Side-chain substitutions in a minibinder against a Brachyspira PRD domain-containing protein

The starting design is a 94-residue minibinder that meets its target, a PRD domain-containing protein from Brachyspira, mainly through its second and third helices. All structures and outcomes here are computational predictions, and none has been tested experimentally.

Target sequence: MIIKKILNNNVVASTSENGQEIIVVGNGIGFRQKAGQEIDDKKIDKIFRMDTEASTDKLKQLFIEVKIESINASSEIIEYAKKNLKKDLNKNIYITLTDHIDFAIERFEKRIDFRNALYWEIRKIYKKEFEIGQYALNIIEKHFSIRLPEEEAAAIATHIVNAEYDGNMSHTESMIGIVKESINVVSLFVGKQLDEDSLDYQRFVTHLLFFAQRIIEKKFLEVKSNVLADTIKNEYPEEYKCAIKISDLLSREYGIEIGDEEITFLAVHIIRVVS

Starting design: REDRFYEIKKLLRFLSKATRKQRRKLIEKFAKKNPKFAYNFYTLVTFYLIFGNDDFDDDDGYNDPDYRFGSDDFSDDFDDDGDEFFKLFELLLR

Binder helix 2 lies over target Phe103 and Phe114, with its arginines facing nearby acidic residues. Helix 3 runs from the target loop around Arg115 toward target Asn92 and Thr96. Each design is built on, and compared with, the best so far, called the incumbent.

For the Asp55Glu variant, the predicted interface is about as good as the starting one. Neither acid makes lasting target contact from this binder loop, so the extra methylene probably has nothing to reach. The starting design remains the incumbent.

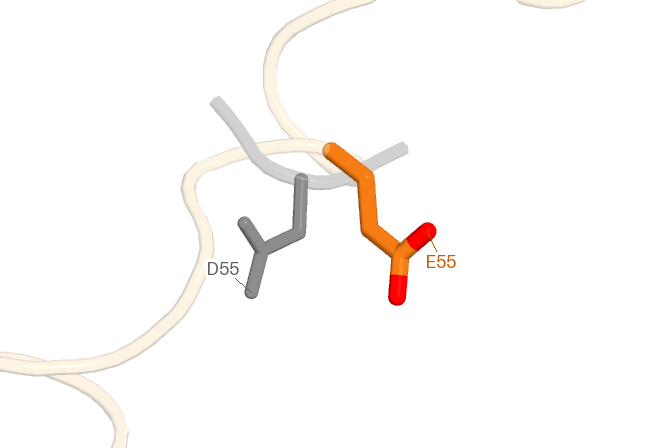
Asp55Glu, with no target residue near enough to draw; close-ups show old side chains in gray, new ones in orange and target residues in blue. Each close-up shows one of several predicted models, with close polar atoms joined by dashes; the discussion ignores those that don't recur across predictions.

The model indicates that Tyr39His strengthens the interface. The tyrosine's packing on target His100, Glu151 and Glu152 and its hydrogen bond to Arg107 disappear. Histidine still packs on target Phe114, Arg115, Asn116 and Ala155, and keeps hydrogen bonds to Glu152 and the Arg115 backbone. Binder Tyr42 gains a hydrogen bond to the backbone of target Asp99. The smaller polar ring may simply fit more easily. His39 is carried forward.

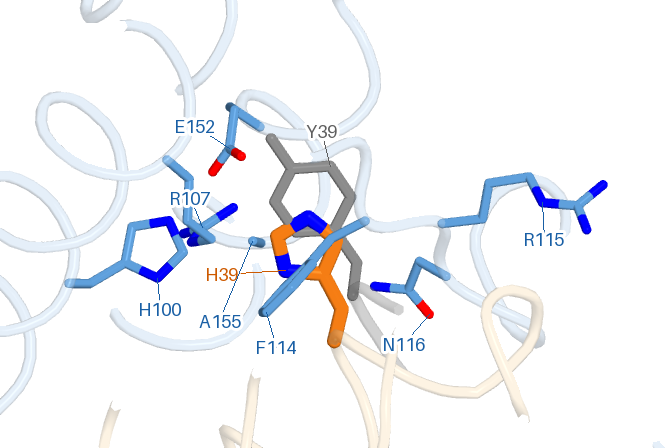
Tyr39His with target His100, Arg107, Phe114, Arg115 and Glu152.

The design combining Lys36Asp, His39Trp and Asn40Glu is predicted to bind far more loosely than the incumbent. It has no reliable placement on the target. The original residues all held the target loop from Arg115 to Ala117, which tryptophan could crowd and the new acids could disturb, but their effects cannot be separated. None is kept.

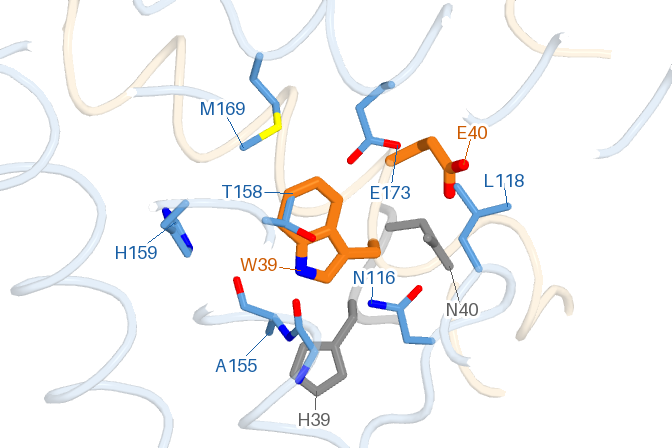
His39Trp and Asn40Glu, overlaid on the earlier pose, near target Asn116, Leu118, Ala155 and His159.

In this binder, Arg24Trp, Ile27Phe and Phe47Leu together are expected to reduce binding sharply. No dependable pose emerges. Binder Arg24 had formed salt bridges with target Asp99, Asp102 and Glu106, which tryptophan cannot do. That is a plausible cause, although the changes also affect packing by Ile27 on target Phe103 and Phe114 and by Phe47 near target Asn162. The incumbent stands.

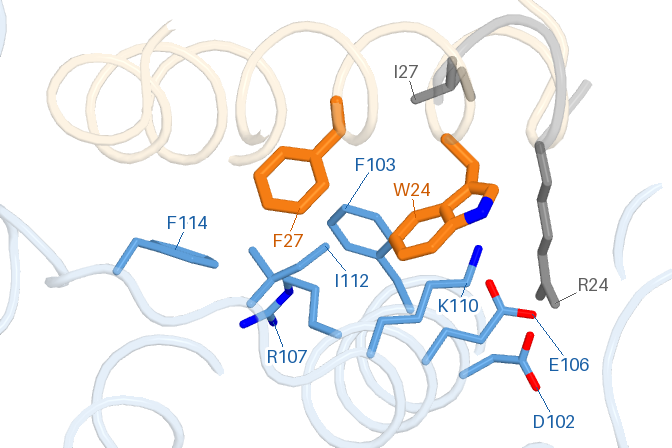
Arg24Trp and Ile27Phe beside target Asp102, Phe103, Glu106 and Phe114.

For the Leu93Gln variant, computed binding is essentially unchanged. The leucine in binder helix 4 rested against target Glu173, whereas glutamine finds no consistent partner. The pose shifts and binder Tyr42 loses its hydrogen bond to target Asp99, suggesting that these contacts are dispensable here. Leu93 stays.

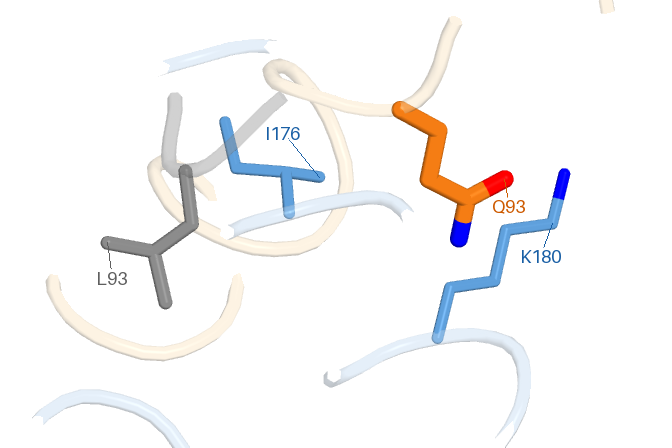
Leu93Gln near target Ile176 and Lys180, with the old binder overlaid on the new pose.

According to the model, Ile27Lys with Lys87Arg greatly weakens the interface. The binder's position becomes uncertain. Its Lys87 had no stable target contact, whereas Ile27 lay against target Phe103 and Phe114. Placing a charge on that aromatic patch is the likelier problem, though it is not tested alone. Both substitutions are dropped.

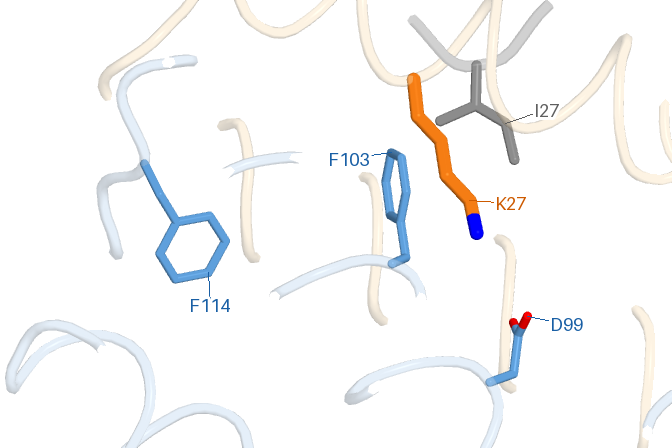
Ile27Lys with target Asp99, Phe103 and Phe114.

With Phe47Thr and Ile50Ala, the binder is predicted to be tighter than the incumbent. Phe47 packed on target Thr96, His159, Asn162 and Met169, while threonine instead hydrogen-bonds to Asn162. Alanine gives up target Thr96 but retains Ile95 and the backbone hydrogen bond to Lys58. Binder helix 1 also gains packing on target Glu173 and Ile176. Less bulk may let the binder settle against this largely polar surface, and the pair is carried forward with shared credit.

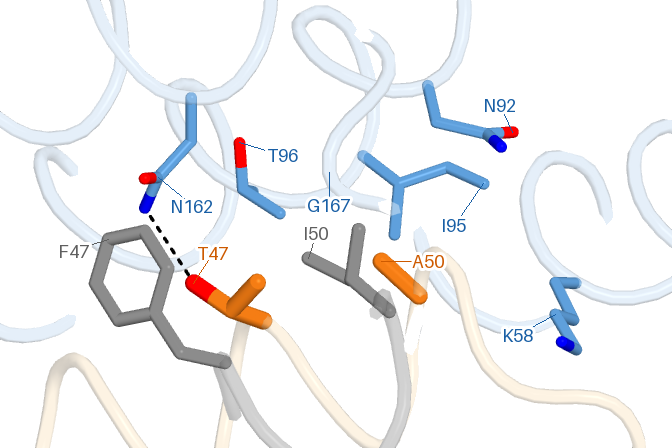
Phe47Thr and Ile50Ala among target Lys58, Ile95, Thr96 and Asn162, with the old binder overlaid on the new pose.

In this binder, Arg24Trp with Glu28Asp causes a large drop in predicted binding. The model cannot place the variant with confidence. Tryptophan again removes the charge facing the target's acidic cluster, and the shorter aspartate may fall short of target Lys110, the salt-bridge partner of Glu28. Neither is retained.

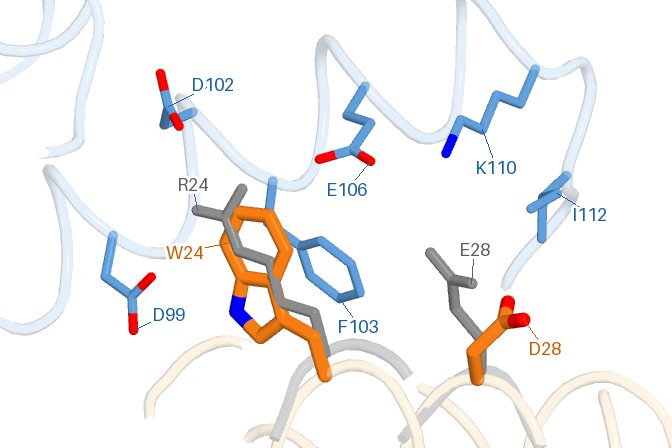
Arg24Trp and Glu28Asp near target Asp99, Asp102, Glu106 and Lys110.

For the Lys9Arg, Ile27Leu and Leu92Met variant, the interface is predicted to bind about equally well. Arginine loses the lysine's salt bridge to target Glu173, leucine keeps target Phe103 but not Phe114, and methionine leaves target Ile176 and only grazes Glu173. New packing by binder Asn40, Tyr42 and Thr43 may compensate. Position 27 thus seems to tolerate another aliphatic residue, but the incumbent is unchanged.

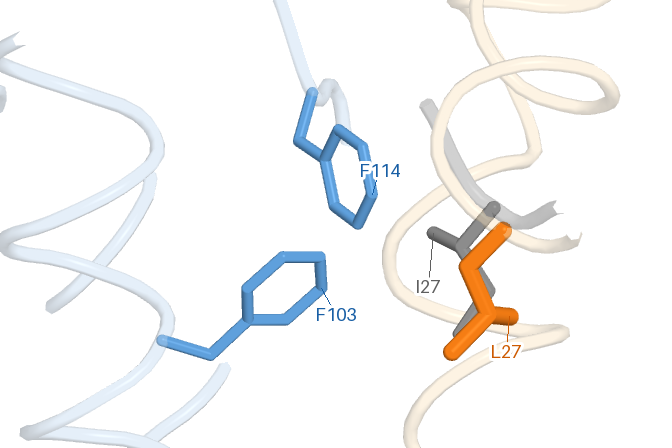
Ile27Leu against target Phe103 and Phe114.

The model suggests that Leu92Arg leaves the strength of the interface much as it was. Leucine packed on target Ile176, whereas arginine only brushes Ser170, Glu173 and Ser174. The pose moves, trading binder helix 1 contacts for helix 3 packing on target His159 and Met169. This edge of the interface appears adaptable, and Leu92 stays.

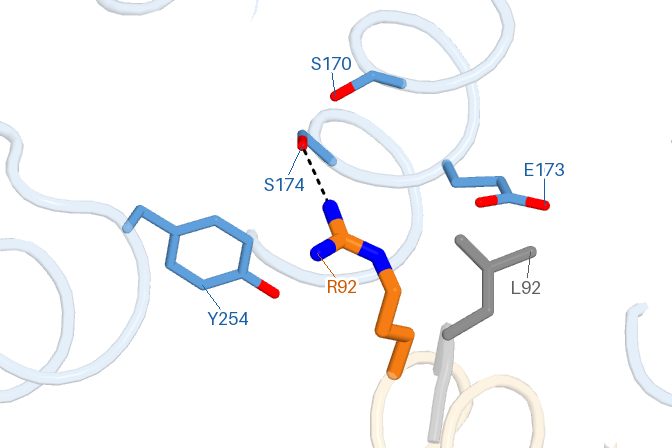
Leu92Arg near target Ser170, Glu173 and Ser174, with the old binder overlaid on the new pose.

The design with Arg24Gln and His39Met is expected to be much looser than the incumbent. It yields no credible pose. Glutamine is polar but cannot replace the salt bridges of binder Arg24, and methionine removes the ring that lay against target Phe114, Arg115 and Asn116. Either could matter, and both are discarded.

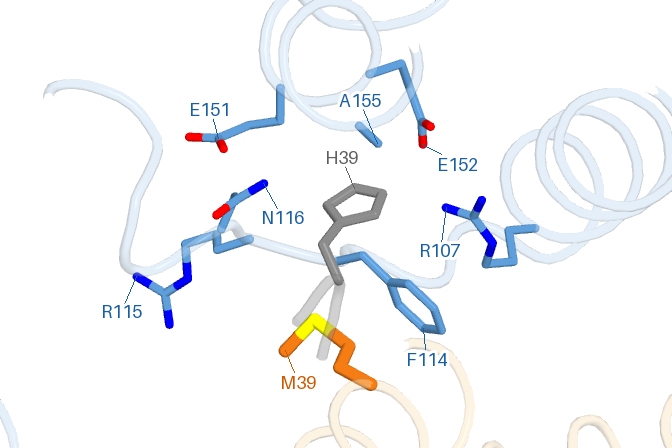
His39Met, overlaid on the earlier pose, with target Phe114, Arg115, Asn116 and Ala155.

In this binder, Arg24Phe, Ala31Val and Tyr48Leu together reduce modelled binding severely. Their contacts cannot be read, because the pose is unreliable. Binder Ala31 had packed on target Phe114, and Tyr48 only skimmed Met169. Every design lacking Arg24 has fared this badly, which points to its charge, although each carried other substitutions. The incumbent is retained.

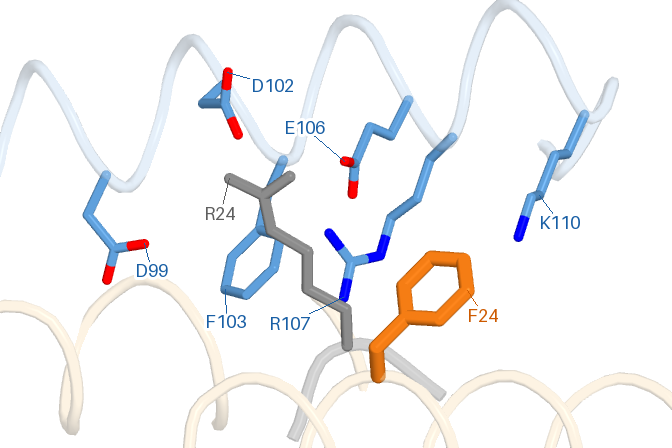
Arg24Phe among target Asp99, Asp102, Phe103 and Glu106.

For the Thr46Ser and Phe51Tyr variant, the interface is predicted to bind better. Serine, like threonine, makes only glancing contact, now with target Thr96 and His159 but not Asp99. Tyrosine packs on the same target residues as phenylalanine: Asn90, Asn92, Thr96, Asp166 and Gly167. A hydroxyl may suit these polar surroundings, but the contacts do not explain the gain. Both substitutions enter the incumbent.

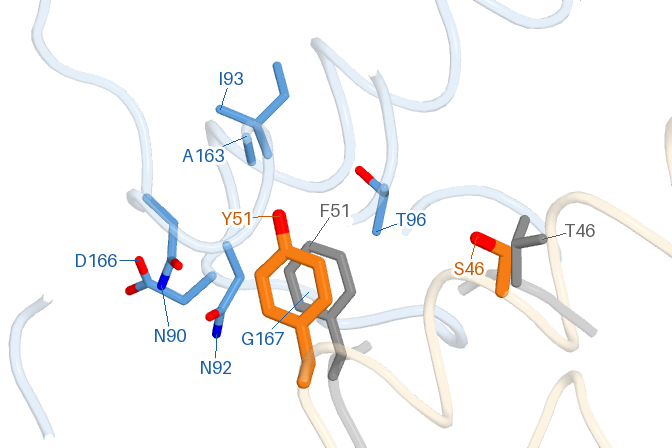
Phe51Tyr and Thr46Ser with target Asn90, Asn92, Thr96 and Asp166.

The model indicates that Lys36Glu, Asn40Tyr and Phe86Lys together strengthen the interface. Glutamate keeps the backbone hydrogen bond to target Ala117 and adds a salt bridge to Arg203. Tyrosine exchanges hydrogen bonds to target Asn116 and Ala117 for packing on Leu118 and Leu209, while binder Phe37 gains packing on target Leu199 and Arg203. Position 86 makes no persistent contact with either side chain. Charge pairing and hydrophobic burial plausibly both help, though the earlier design containing Lys36Asp shows that an acid there is no guarantee. All three are carried forward.

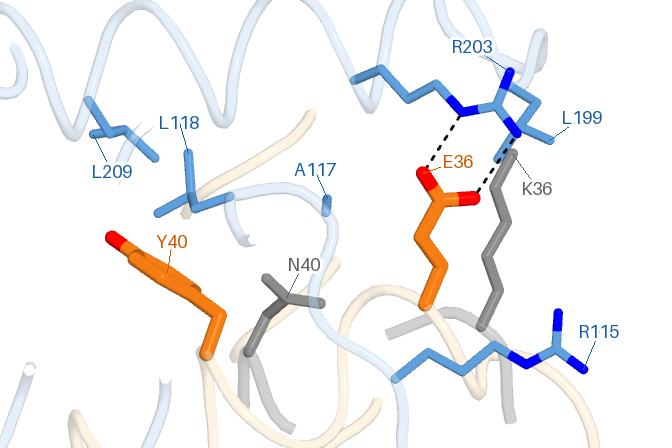
Lys36Glu and Asn40Tyr with target Ala117, Leu118, Arg203 and Leu209, with the old binder overlaid on the new pose.

With Glu28Ser and Gly52Arg, predicted binding is on par with the incumbent. Serine still touches target Ile112 but loses Phe103 and the salt bridge to Lys110. It also removes a negative charge near target Glu106, which may offset those losses. The arginine, in a binder loop, adds a backbone hydrogen bond to target Lys58. Neither substitution is adopted.

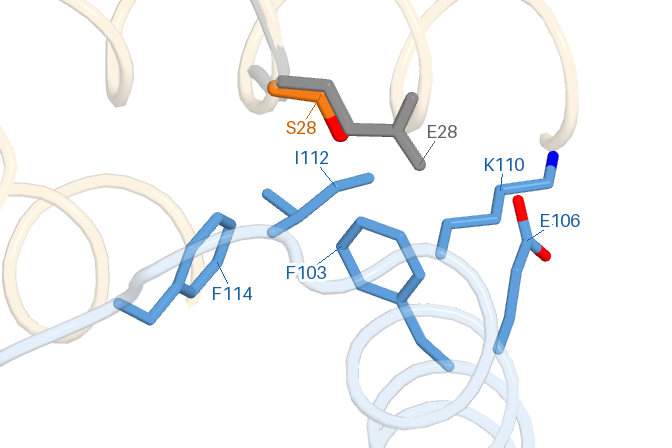
Glu28Ser near target Phe103, Glu106, Lys110 and Ile112.

In this binder, Phe5Met, Ala38Leu and Phe89Tyr are predicted to reduce binding greatly. Methionine preserves packing on target Thr172 and Glu173, leucine still meets Phe114, and tyrosine loosens the contact with Gln202. Binder His39 loses its backbone hydrogen bond to target Arg115, and Phe37 leaves target Ala117, despite some new contacts elsewhere. The larger residue at 38 may push helix 3 off this loop, but its effect is not isolated. The substitutions are rejected.

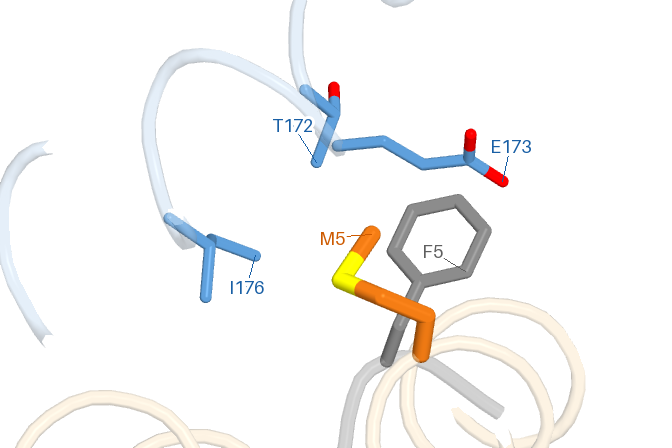
Phe5Met beside target Thr172, Glu173 and Ile176.

The best design overall carries Lys36Glu, Tyr39His, Asn40Tyr, Thr46Ser, Phe47Thr, Ile50Ala, Phe51Tyr and Phe86Lys. It is predicted to bind far better than the starting design, with a confidently modelled interface.

Final design: REDRFYEIKKLLRFLSKATRKQRRKLIEKFAKKNPEFAHYFYTLVSTYLAYGNDDFDDDDGYNDPDYRFGSDDFSDDFDDDGDEFKKLFELLLR

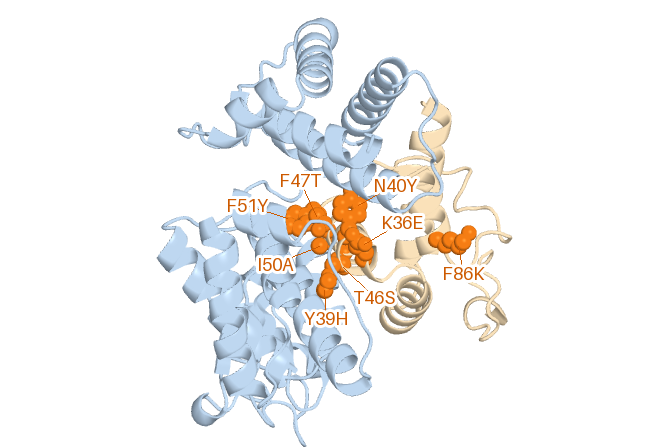
The final complex, with the target in pale blue, the binder in pale orange and side chains that differ from the start as orange spheres.

Against this target, the predictions favor arginine at binder position 24, facing target Asp99, Asp102 and Glu106, with an aliphatic residue at 27 and alanines at 31 and 38 over the Phe103 and Phe114 patch. Binder helix 3 should keep its backbone hydrogen bonds to target Arg115 and Ala117, with histidine preferred to tyrosine at 39. Also favored, though only as combinations, are glutamate at 36 for target Arg203 with tyrosine at 40 for Leu118 and Leu209, threonine at 47 for target Asn162 with alanine at 50, and serine at 46 with tyrosine at 51. Binder positions 55, 92 and 93 appear tolerant. The changes to avoid, all inferred from designs with several substitutions, are loss of the charge at 24, a charge at 27, and added bulk at 38 or 39.